Stepwise mutation of a nanobody against the small subunit of 2-halobenzoate 1,2-dioxygenase

The target is the small subunit of 2-halobenzoate 1,2-dioxygenase from Alphaproteobacteria; the sequence used may be one domain of it. The binder is a nanobody, a single antibody domain that reaches its target mainly through three loops, CDR1, CDR2 and CDR3. Every structure and every binding outcome here is computed, a presumably reasonable guess and not a measurement. Both chains are numbered sequentially from their first residue, so the nanobody numbers follow no antibody scheme.

Target sequence: MTILSQEYAEFLYREAWYLDNRRWDDWLSIYAEDATYWAPAMVGDEEWTDDPDNDVSLMYMDRAGLEARIFRIEGTDSYATDPLPHTTHLVTNVLTQGERDDLIIVSAAWMVRSYSRVRGSISRGGLYEFALRKSSGGLKIVRKKIFIHDDRIVGPIDIYNI
Starting nanobody sequence: QVQLVESGGGSAQPGGSLRLSCAVSGSIGEILFVGWFRQAPGKQRELVARIFTAGGRTNYADSVKGRFTISRDNGWNTVYLQSNSLKPEDSAVYYCNVYIESPGVIVIRDYWGQGTQVTVSS

Modelled complex:
């Protein structure tokens, strides 16, 4: 058993905290310039798409894509009719899985509750895999991989509710 | 099939100007932003300028601020880079780049043109 570093767990909690408090610039700032953000599609029982270039993904973008997504969230005119939901992430079972290519691999379980007056309450959950780079300025996310443990997605997904 | 065709490259003297154009066709989703990147021999490709469809926000590399201006037509069919006060260090292959969100999902892919050469005499 590897002793879990409090530093890595705290970092994952902070990433989720930024989303739940709509701290979009702070959230983006902890992603590395070479980051990827990926939610593969579930295609069978415990089977996931594994090639984002050639197979279906629920979400897939690089850091520039994340930045564009944030700009869309901040600038949308439709919140009067379809408000941005209030989210609560629960992140637990944070485990350091090892190192690969000088990145620290960290897994976690997640659940998120999203609420808006228009859509009501929606909950999702699954597993995360993070690849983190440690530098003099702290930790940065090089990869966030999100396994959504539903084979049917109810309601819209976006960076803040997965 | 998304296609990007750059034009307007060529030779210039120091202090001169060139206007680069990028024709964008075949989009199968929503354009999120278009950018110009450049690559000189032996160097990494670097961002020069980009413009986002949401809000019309722009970013410029520090090395070109005040000299280069990115713009586009109303339909996002053509994106321009007006390159003024050219310097020898601006010599590079210039690439147009577009980010497109797939219909119905948040899957964002980038696409690249073939590049157009800009050469500024030393």
């Amino acid at each position: 058993m590897t002793i879990l570093s409090q530093e890595y767990a705290e970092f994952l909690y902070r990433e989720a905290w930024y989303l739940d408090n709509r701290r979009w610039d702070d959230w983006l700032s902890i992603y590395a310039e070479d980051a990827t953000y990926w939610a593969p599609a579930m295609v069978g029982d415990e089977e996931w798409t594994d090639d984002p270039d050639n197979d279906v993904s629920l979400m897939y973008m690089d850091r520039a894509g994340l930045e564009a997504r944030i700009f869309r969230i901040e600038g949308t005119d439709s919140y009067a009719t379809d408000p941005l939901p209030h989210t609560t992430h629960l992140v637990t079972n944070v485990l350091t899985q090892g190192e690969r290519d000088d990145l620290i691999i960290v897994s976690a379980a997640w659940m998120v509750r999203s609420y808006s007056r228009v859509r009501g309450s929606i909950s999702r959950g699954g597993l995360y895999e993070f690849a983190l780079r440690k530098s003099s300025g702290g930790l940065k996310i090089v990869r966030k991989k999100i396994f959504i443990h539903d084979d049917r997605i109810v309601g819209p997904i976006d960076i803040y509710n997965i | 099939q998304v296609q990007l065709v750059e034009s307007g490259g060529g030779s210039a003297q120091p202090g001169g100007s060139l206007r680069l154009s990028c024709a964008v066709s075949g989009s199968i989703g929503e354009i999120l932003f278009v950018g110009w990147f450049r690559q000189a021999p032996g160097k990494q490709r670097e961002l020069v300028a980009r413009i986002f469809t949401a809000g019309g926000r722009t970013n410029y590399a520090d090395s070109v601020k005040g000299r280069f201006t990115i713009s586009r037509d109303n339909g996002w069919n053509t994106v321009y880079l007006q390159s003024n006060s050219l310097k020898p260090e601006d010599s590079a292959v210039y690439y147009c780049n577009v980010y497109i969100e797939s219909p119905g999902v948040i899957v964002i892919r980038d696409y690249w043109g073939q590049g157009t050469q800009v050469t500024v005499s030393s």

In the starting design, CDR1 and CDR2 lie over a target helix. Binder E30 forms a salt bridge with target R72, and binder R50 forms one with target E67. Binder L32, F33 and F52 pack against target A68, with F33 also touching A64 and F52 also touching F71, which binder R57 contacts as well. CDR3 runs beside a target strand, where the backbones of binder I106 and I108 hydrogen-bond with the backbone of target Y60. Around them, binder Y99 hydrogen-bonds to target D62, E101 pairs with target R69 and R72, V107 packs on target S57, M59 and Y60, and R109 hydrogen-bonds to the backbone of target P52. One flaw is visible: binder D110 sits near target D62, and both are negative.

Each mutant below is built on the baseline, the best design so far, and replaces it only if its predicted binding is better.

1. Mutation E101K exchanges a glutamate in CDR3 for lysine. All told, the E101K mutant is predicted to bind the target more weakly, and the baseline stays as it was. E101 forms salt bridges with target R69 and R72, while the model finds no reliable placement for K101. The likely reason is charge: lysine would set a positive group against two positive arginines.

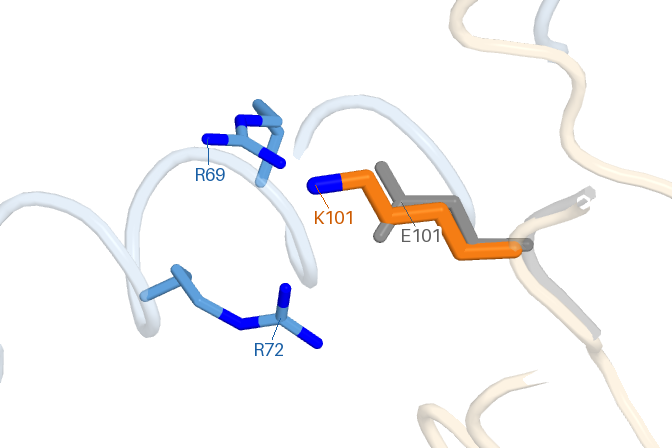
Close-up of E101K laid onto the earlier design's pose, with the old side chain gray, the new one orange and target residues R69 and R72 blue. The close-ups each come from a single predicted structure, whose polar contacts are dashed; the text goes by what most predictions agree on, which may be fewer bonds.

2. Mutation I28T exchanges an isoleucine in CDR1 for threonine. In the I28T mutant, the interaction with the target is predicted to be strengthened, and this mutant becomes the baseline. Neither side chain makes a steady contact with the target. Binder A54, in CDR2, now packs on target F71, but nothing in the contacts shows how residue 28 would bring that about, so the gain remains largely unexplained.

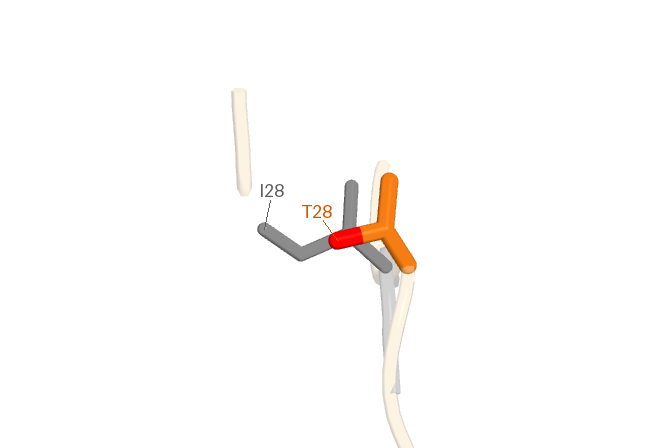
Close-up of I28T, with no target residue close enough to be drawn.

3. Mutations F33L, in CDR1, and D110N, in CDR3, are made together. The predicted outcome of F33L with D110N is a gain in binding to the target, and the pair is carried forward. L33 keeps the packing on target A64 but gives up A68. N110 makes only faint contact with target D62, where D110 had placed a like charge. Relief of that repulsion may contribute, but the two mutations are not separated, so neither can claim the gain.

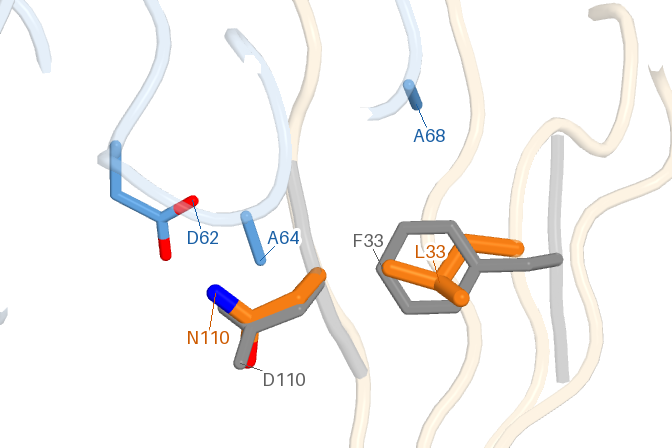
Close-up of F33L and D110N, with target residues D62, A64 and A68.

4. Mutation R50Y exchanges an arginine in CDR2 for tyrosine. Benchmarked against the baseline, the R50Y mutant is predicted to rank far lower for binding, so R50 is kept. R50 forms a salt bridge with target E67; the model gives Y50 no dependable position. Tyrosine has no positive charge to offer the glutamate, which probably accounts for at least part of the loss.

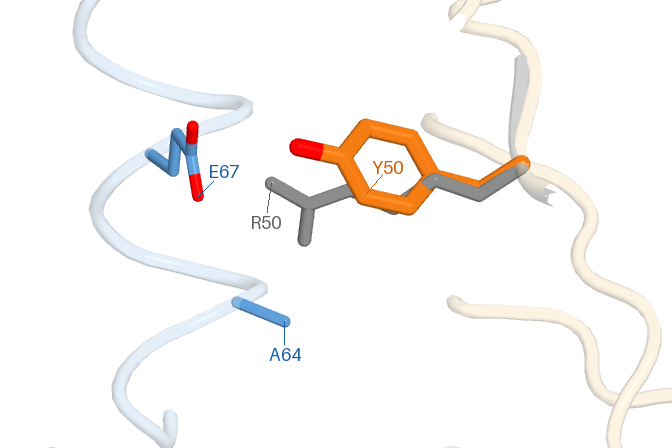
Close-up of R50Y laid onto the earlier design's pose, with target residues A64 and E67.

5. Mutation F52Y exchanges a phenylalanine in CDR2 for tyrosine. All told, the F52Y mutant is predicted to bind the target about as well as before, and the baseline is unchanged. Y52 keeps the packing of F52 on target E67, A68 and F71 and adds a hydrogen bond to E67. In the same model, binder R50 loses its salt bridge with that glutamate. The new polar contact and the lost one may roughly cancel.

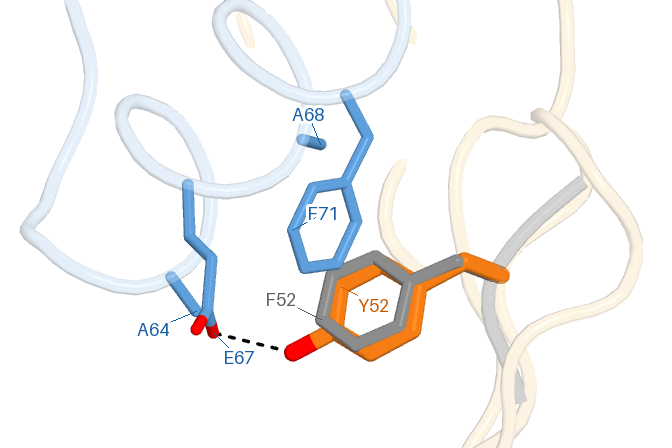
Close-up of F52Y, with target residues A64, E67, A68 and F71.

6. Mutations R57L, in CDR2, and Y99F, in CDR3, are made together. In the double mutant, the interaction with the target is predicted to be severely weakened, and both original residues stay. R57 packs on target F71, while Y99 hydrogen-bonds to D62 and packs on D62, A64 and G65. Neither replacement is placed with confidence. Phenylalanine lacks the hydroxyl of tyrosine and leucine lacks the charge of arginine, but the pair cannot show which change matters more.

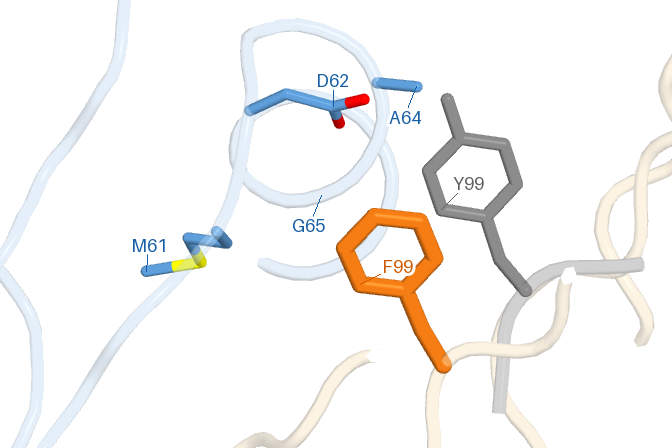
Close-up of Y99F, with target residues M61, D62, A64 and G65.

7. Mutation L33Y exchanges the leucine now in CDR1 for tyrosine. The predicted outcome of L33Y is a large loss of binding to the target, and L33 remains. L33 packs on target A64, whereas Y33 has no trustworthy placement. A polar hydroxyl may suit this small, nonpolar neighbor poorly. Bulk alone is a less convincing explanation, since the starting design carried a phenylalanine here.

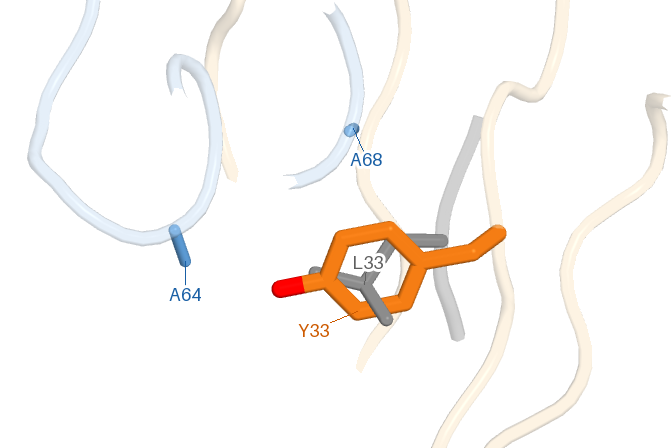
Close-up of L33Y, with target residues A64 and A68.

8. Mutation F52K exchanges the phenylalanine in CDR2 for lysine. Benchmarked against the baseline, the F52K mutant is predicted to rank far lower for binding, and F52 is retained. F52 packs on target E67, A68 and F71; the model cannot settle where K52 goes. Lysine could in principle attract E67, but it has no aromatic ring to lay against A68 and F71, and that is the probable weakness.

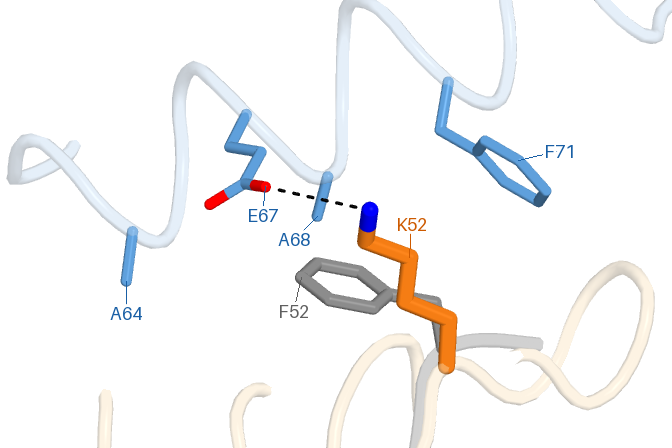
Close-up of F52K, with target residues A64, E67, A68 and F71.

9. Mutation I106W exchanges an isoleucine in CDR3 for tryptophan. All told, the I106W mutant is predicted to bind the target much more weakly, and I106 stays. I106 packs on target M59, M61, R69 and D158, and its backbone hydrogen-bonds with that of Y60. No firm position emerges for W106. Its broad, rigid ring system may be hard to fit among these neighbors.

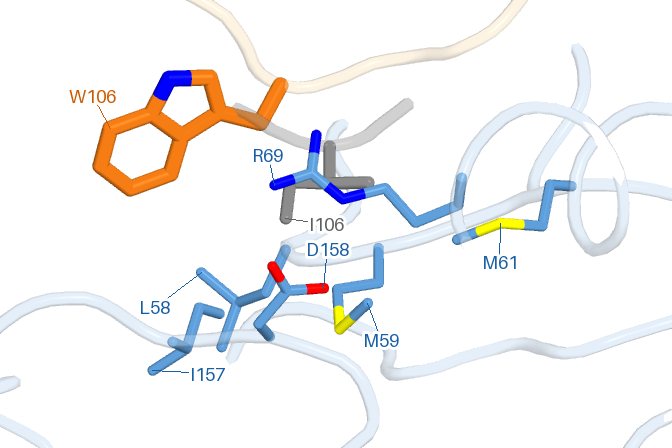
Close-up of I106W laid onto the earlier design's pose, with target residues L58, M59, M61, R69, I157 and D158.

10. Mutation V107M exchanges a valine in CDR3 for methionine. In the V107M mutant, the interaction with the target is predicted to be greatly weakened, and the baseline keeps V107. The valine packs on target S57, M59 and Y60, and the model offers no convincing placement for M107. Methionine is also nonpolar, so its greater length is the likelier problem.

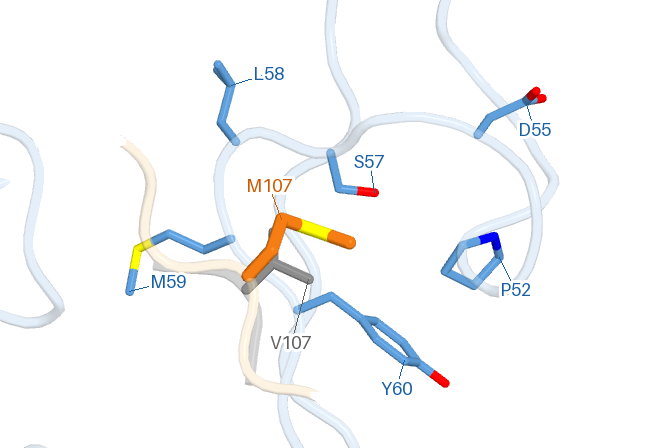
Close-up of V107M, with target residues P52, D55, S57, L58, M59 and Y60.

11. Mutation G56D exchanges a glycine in CDR2 for aspartate. The predicted outcome of G56D is a gain in binding to the target, and D56 joins the baseline. Neither glycine nor aspartate makes a steady contact with the target, and no other contact changes. The contacts therefore do not explain this result.

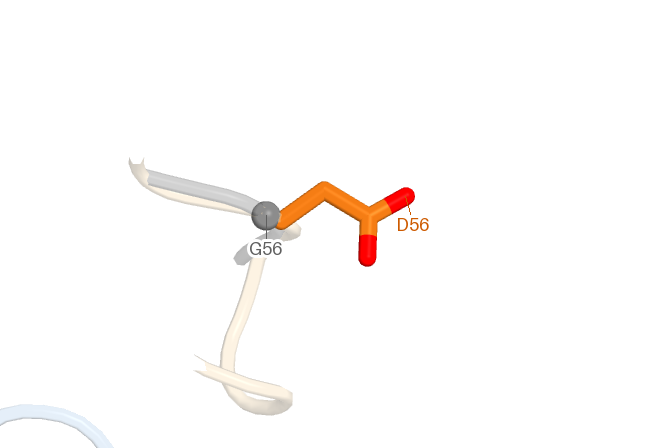
Close-up of G56D, with no target residue close enough to be drawn.

12. Mutation I106R exchanges the isoleucine in CDR3 for arginine. Benchmarked against the baseline, the I106R mutant is predicted to rank higher for binding, and R106 is carried forward. I106 packed on target M59, M61, R69 and D158. R106 gives up M61 but forms a salt bridge with D158 and a hydrogen bond to the backbone of I157, while its own backbone now pairs with L58 as well as Y60. The new charge pairing probably outweighs the nearby like charge of target R69.

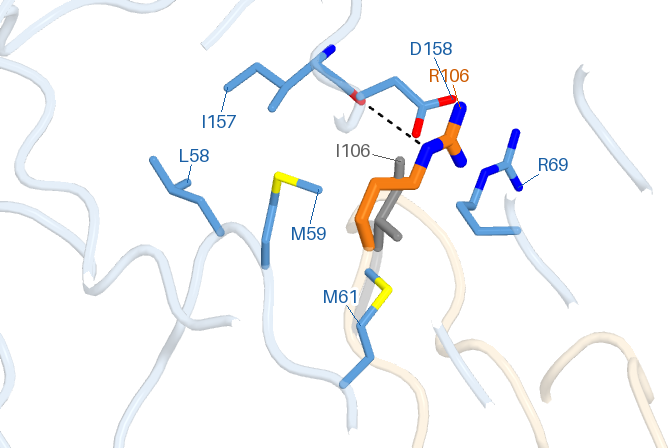
Close-up of I106R, with target residues L58, M59, M61, R69, I157 and D158.

13. Mutation R109N exchanges an arginine in CDR3 for asparagine. All told, the R109N mutant is predicted to bind the target far more weakly, and R109 stays. R109 hydrogen-bonds to the backbone of target P52, forms a salt bridge with D53 and packs on Y60; N109 makes no steady contact. Binder L33 regains packing on target A64, evidently too little to compensate. Asparagine is shorter and uncharged, so it cannot replace the salt bridge.

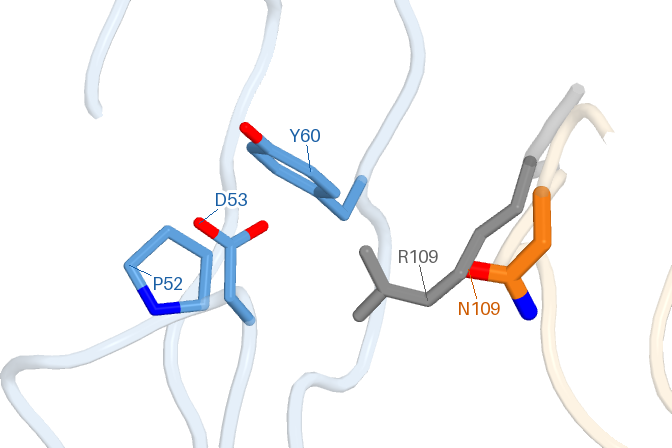
Close-up of R109N, with target residues P52, D53 and Y60.

14. Mutation R50L exchanges the arginine in CDR2 for leucine. In the R50L mutant, the interaction with the target is predicted to be drastically weakened, and R50 is kept. Its salt bridge with target E67 disappears, and L50 touches nothing steadily. As with tyrosine at this position, the missing positive charge is the simplest explanation.

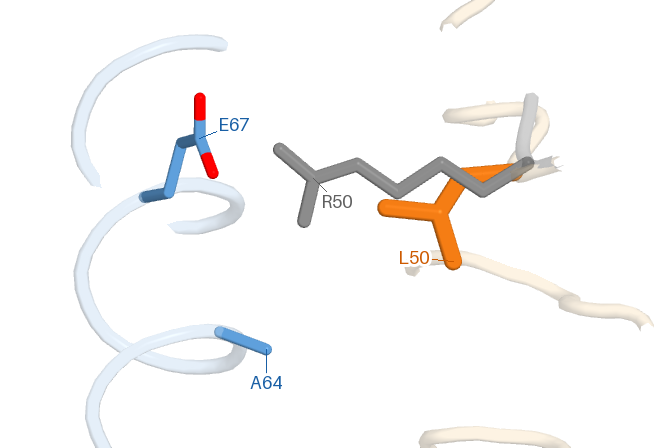
Close-up of R50L, with target residues A64 and E67.

15. Mutation L32Q exchanges a leucine in CDR1 for glutamine. The predicted outcome of L32Q is no real change in binding to the target, and the baseline keeps L32. The leucine packs on target A68 and R72, while Q32 only grazes them. That packing seems to contribute little.

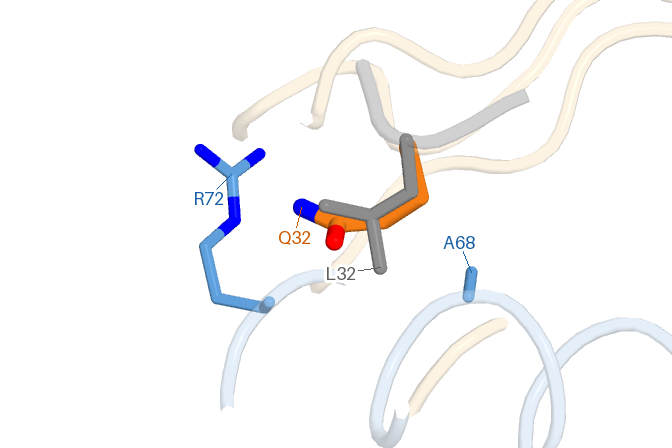
Close-up of L32Q, with target residues A68 and R72.

16. Mutations I100L and R106I, both in CDR3, are made together. Benchmarked against the baseline, the double mutant is predicted to rank far lower for binding, and neither mutation is kept. I106 recovers packing on target M61 but loses the salt bridge with D158 and the hydrogen bond to the I157 backbone. Residue 100 has no steady target contact in either form. R106I alone would restore the previous, weaker baseline, so it plausibly explains part of the loss; the share due to I100L is unknown.

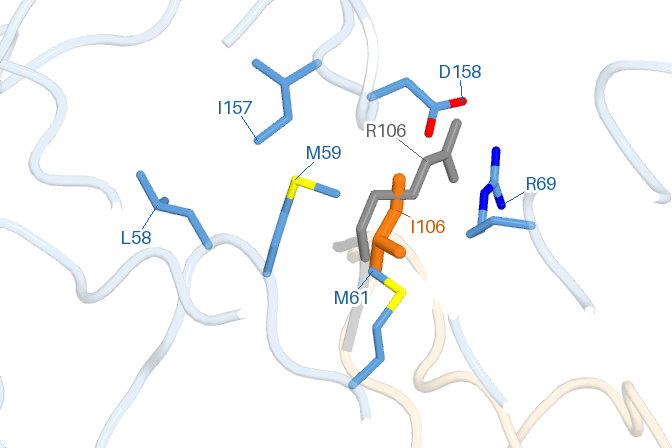
Close-up of R106I, with target residues L58, M59, M61, R69, I157 and D158.

17. Mutation F52L exchanges the phenylalanine in CDR2 for leucine. All told, the F52L mutant is predicted to bind the target far more weakly, and F52 remains. L52 still packs on target A68 and F71 but loses E67, and binder R57 loses a salt bridge with target E74. Leucine is nonpolar but not aromatic, which suggests that the ring itself matters here.

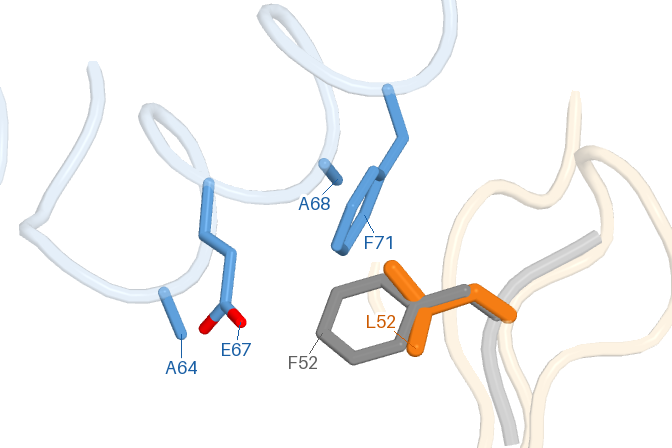
Close-up of F52L, with target residues A64, E67, A68 and F71.

The best design is therefore the mutant from paragraph 12. It carries I28T, F33L, G56D, I106R and D110N, and its predicted binding is far stronger than that of the starting design.

Final nanobody sequence: QVQLVESGGGSAQPGGSLRLSCAVSGSTGEILLVGWFRQAPGKQRELVARIFTAGDRTNYADSVKGRFTISRDNGWNTVYLQSNSLKPEDSAVYYCNVYIESPGVRVIRNYWGQGTQVTVSS

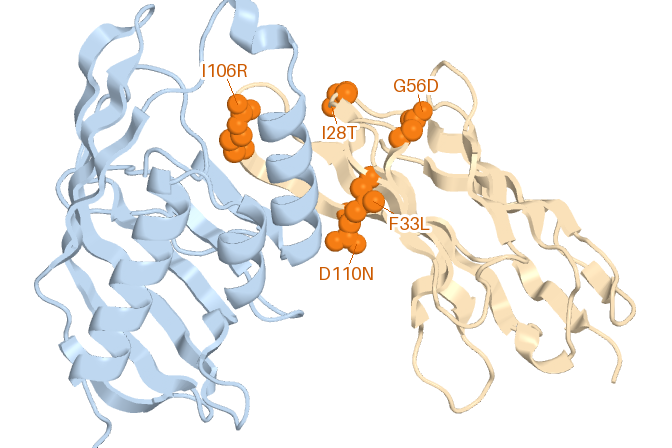
The whole final complex, with the target pale blue, the binder pale orange and the side chains that differ from the start shown as orange spheres.

What this target wants from a binder, so far as the predictions go, is charge matched to charge around a few well-fitted nonpolar contacts. On the helix, they favor arginine at binder position 50, facing target E67, and an aromatic residue at position 52, against E67, A68 and F71; phenylalanine and tyrosine serve about equally there, while lysine and leucine do not. Position 101 favors a negative side chain toward target R69 and R72.

Along the strand and its neighboring loops, the predictions favor arginine at 106, reaching target D158, arginine at 109, reaching D53 and the P52 backbone, and compact valine at 107. They disfavor tryptophan at 106 and methionine at 107. Position 33 accepts leucine but not tyrosine, and position 32 is tolerant. Keeping R57 and Y99 looks prudent, though they were changed only together. Avoiding a negative charge at 110, near target D62, is sensible but was never tested alone. The gains from T28 and D56 are a reminder that predicted improvements can come from positions without a visible contact, and they are the least explained.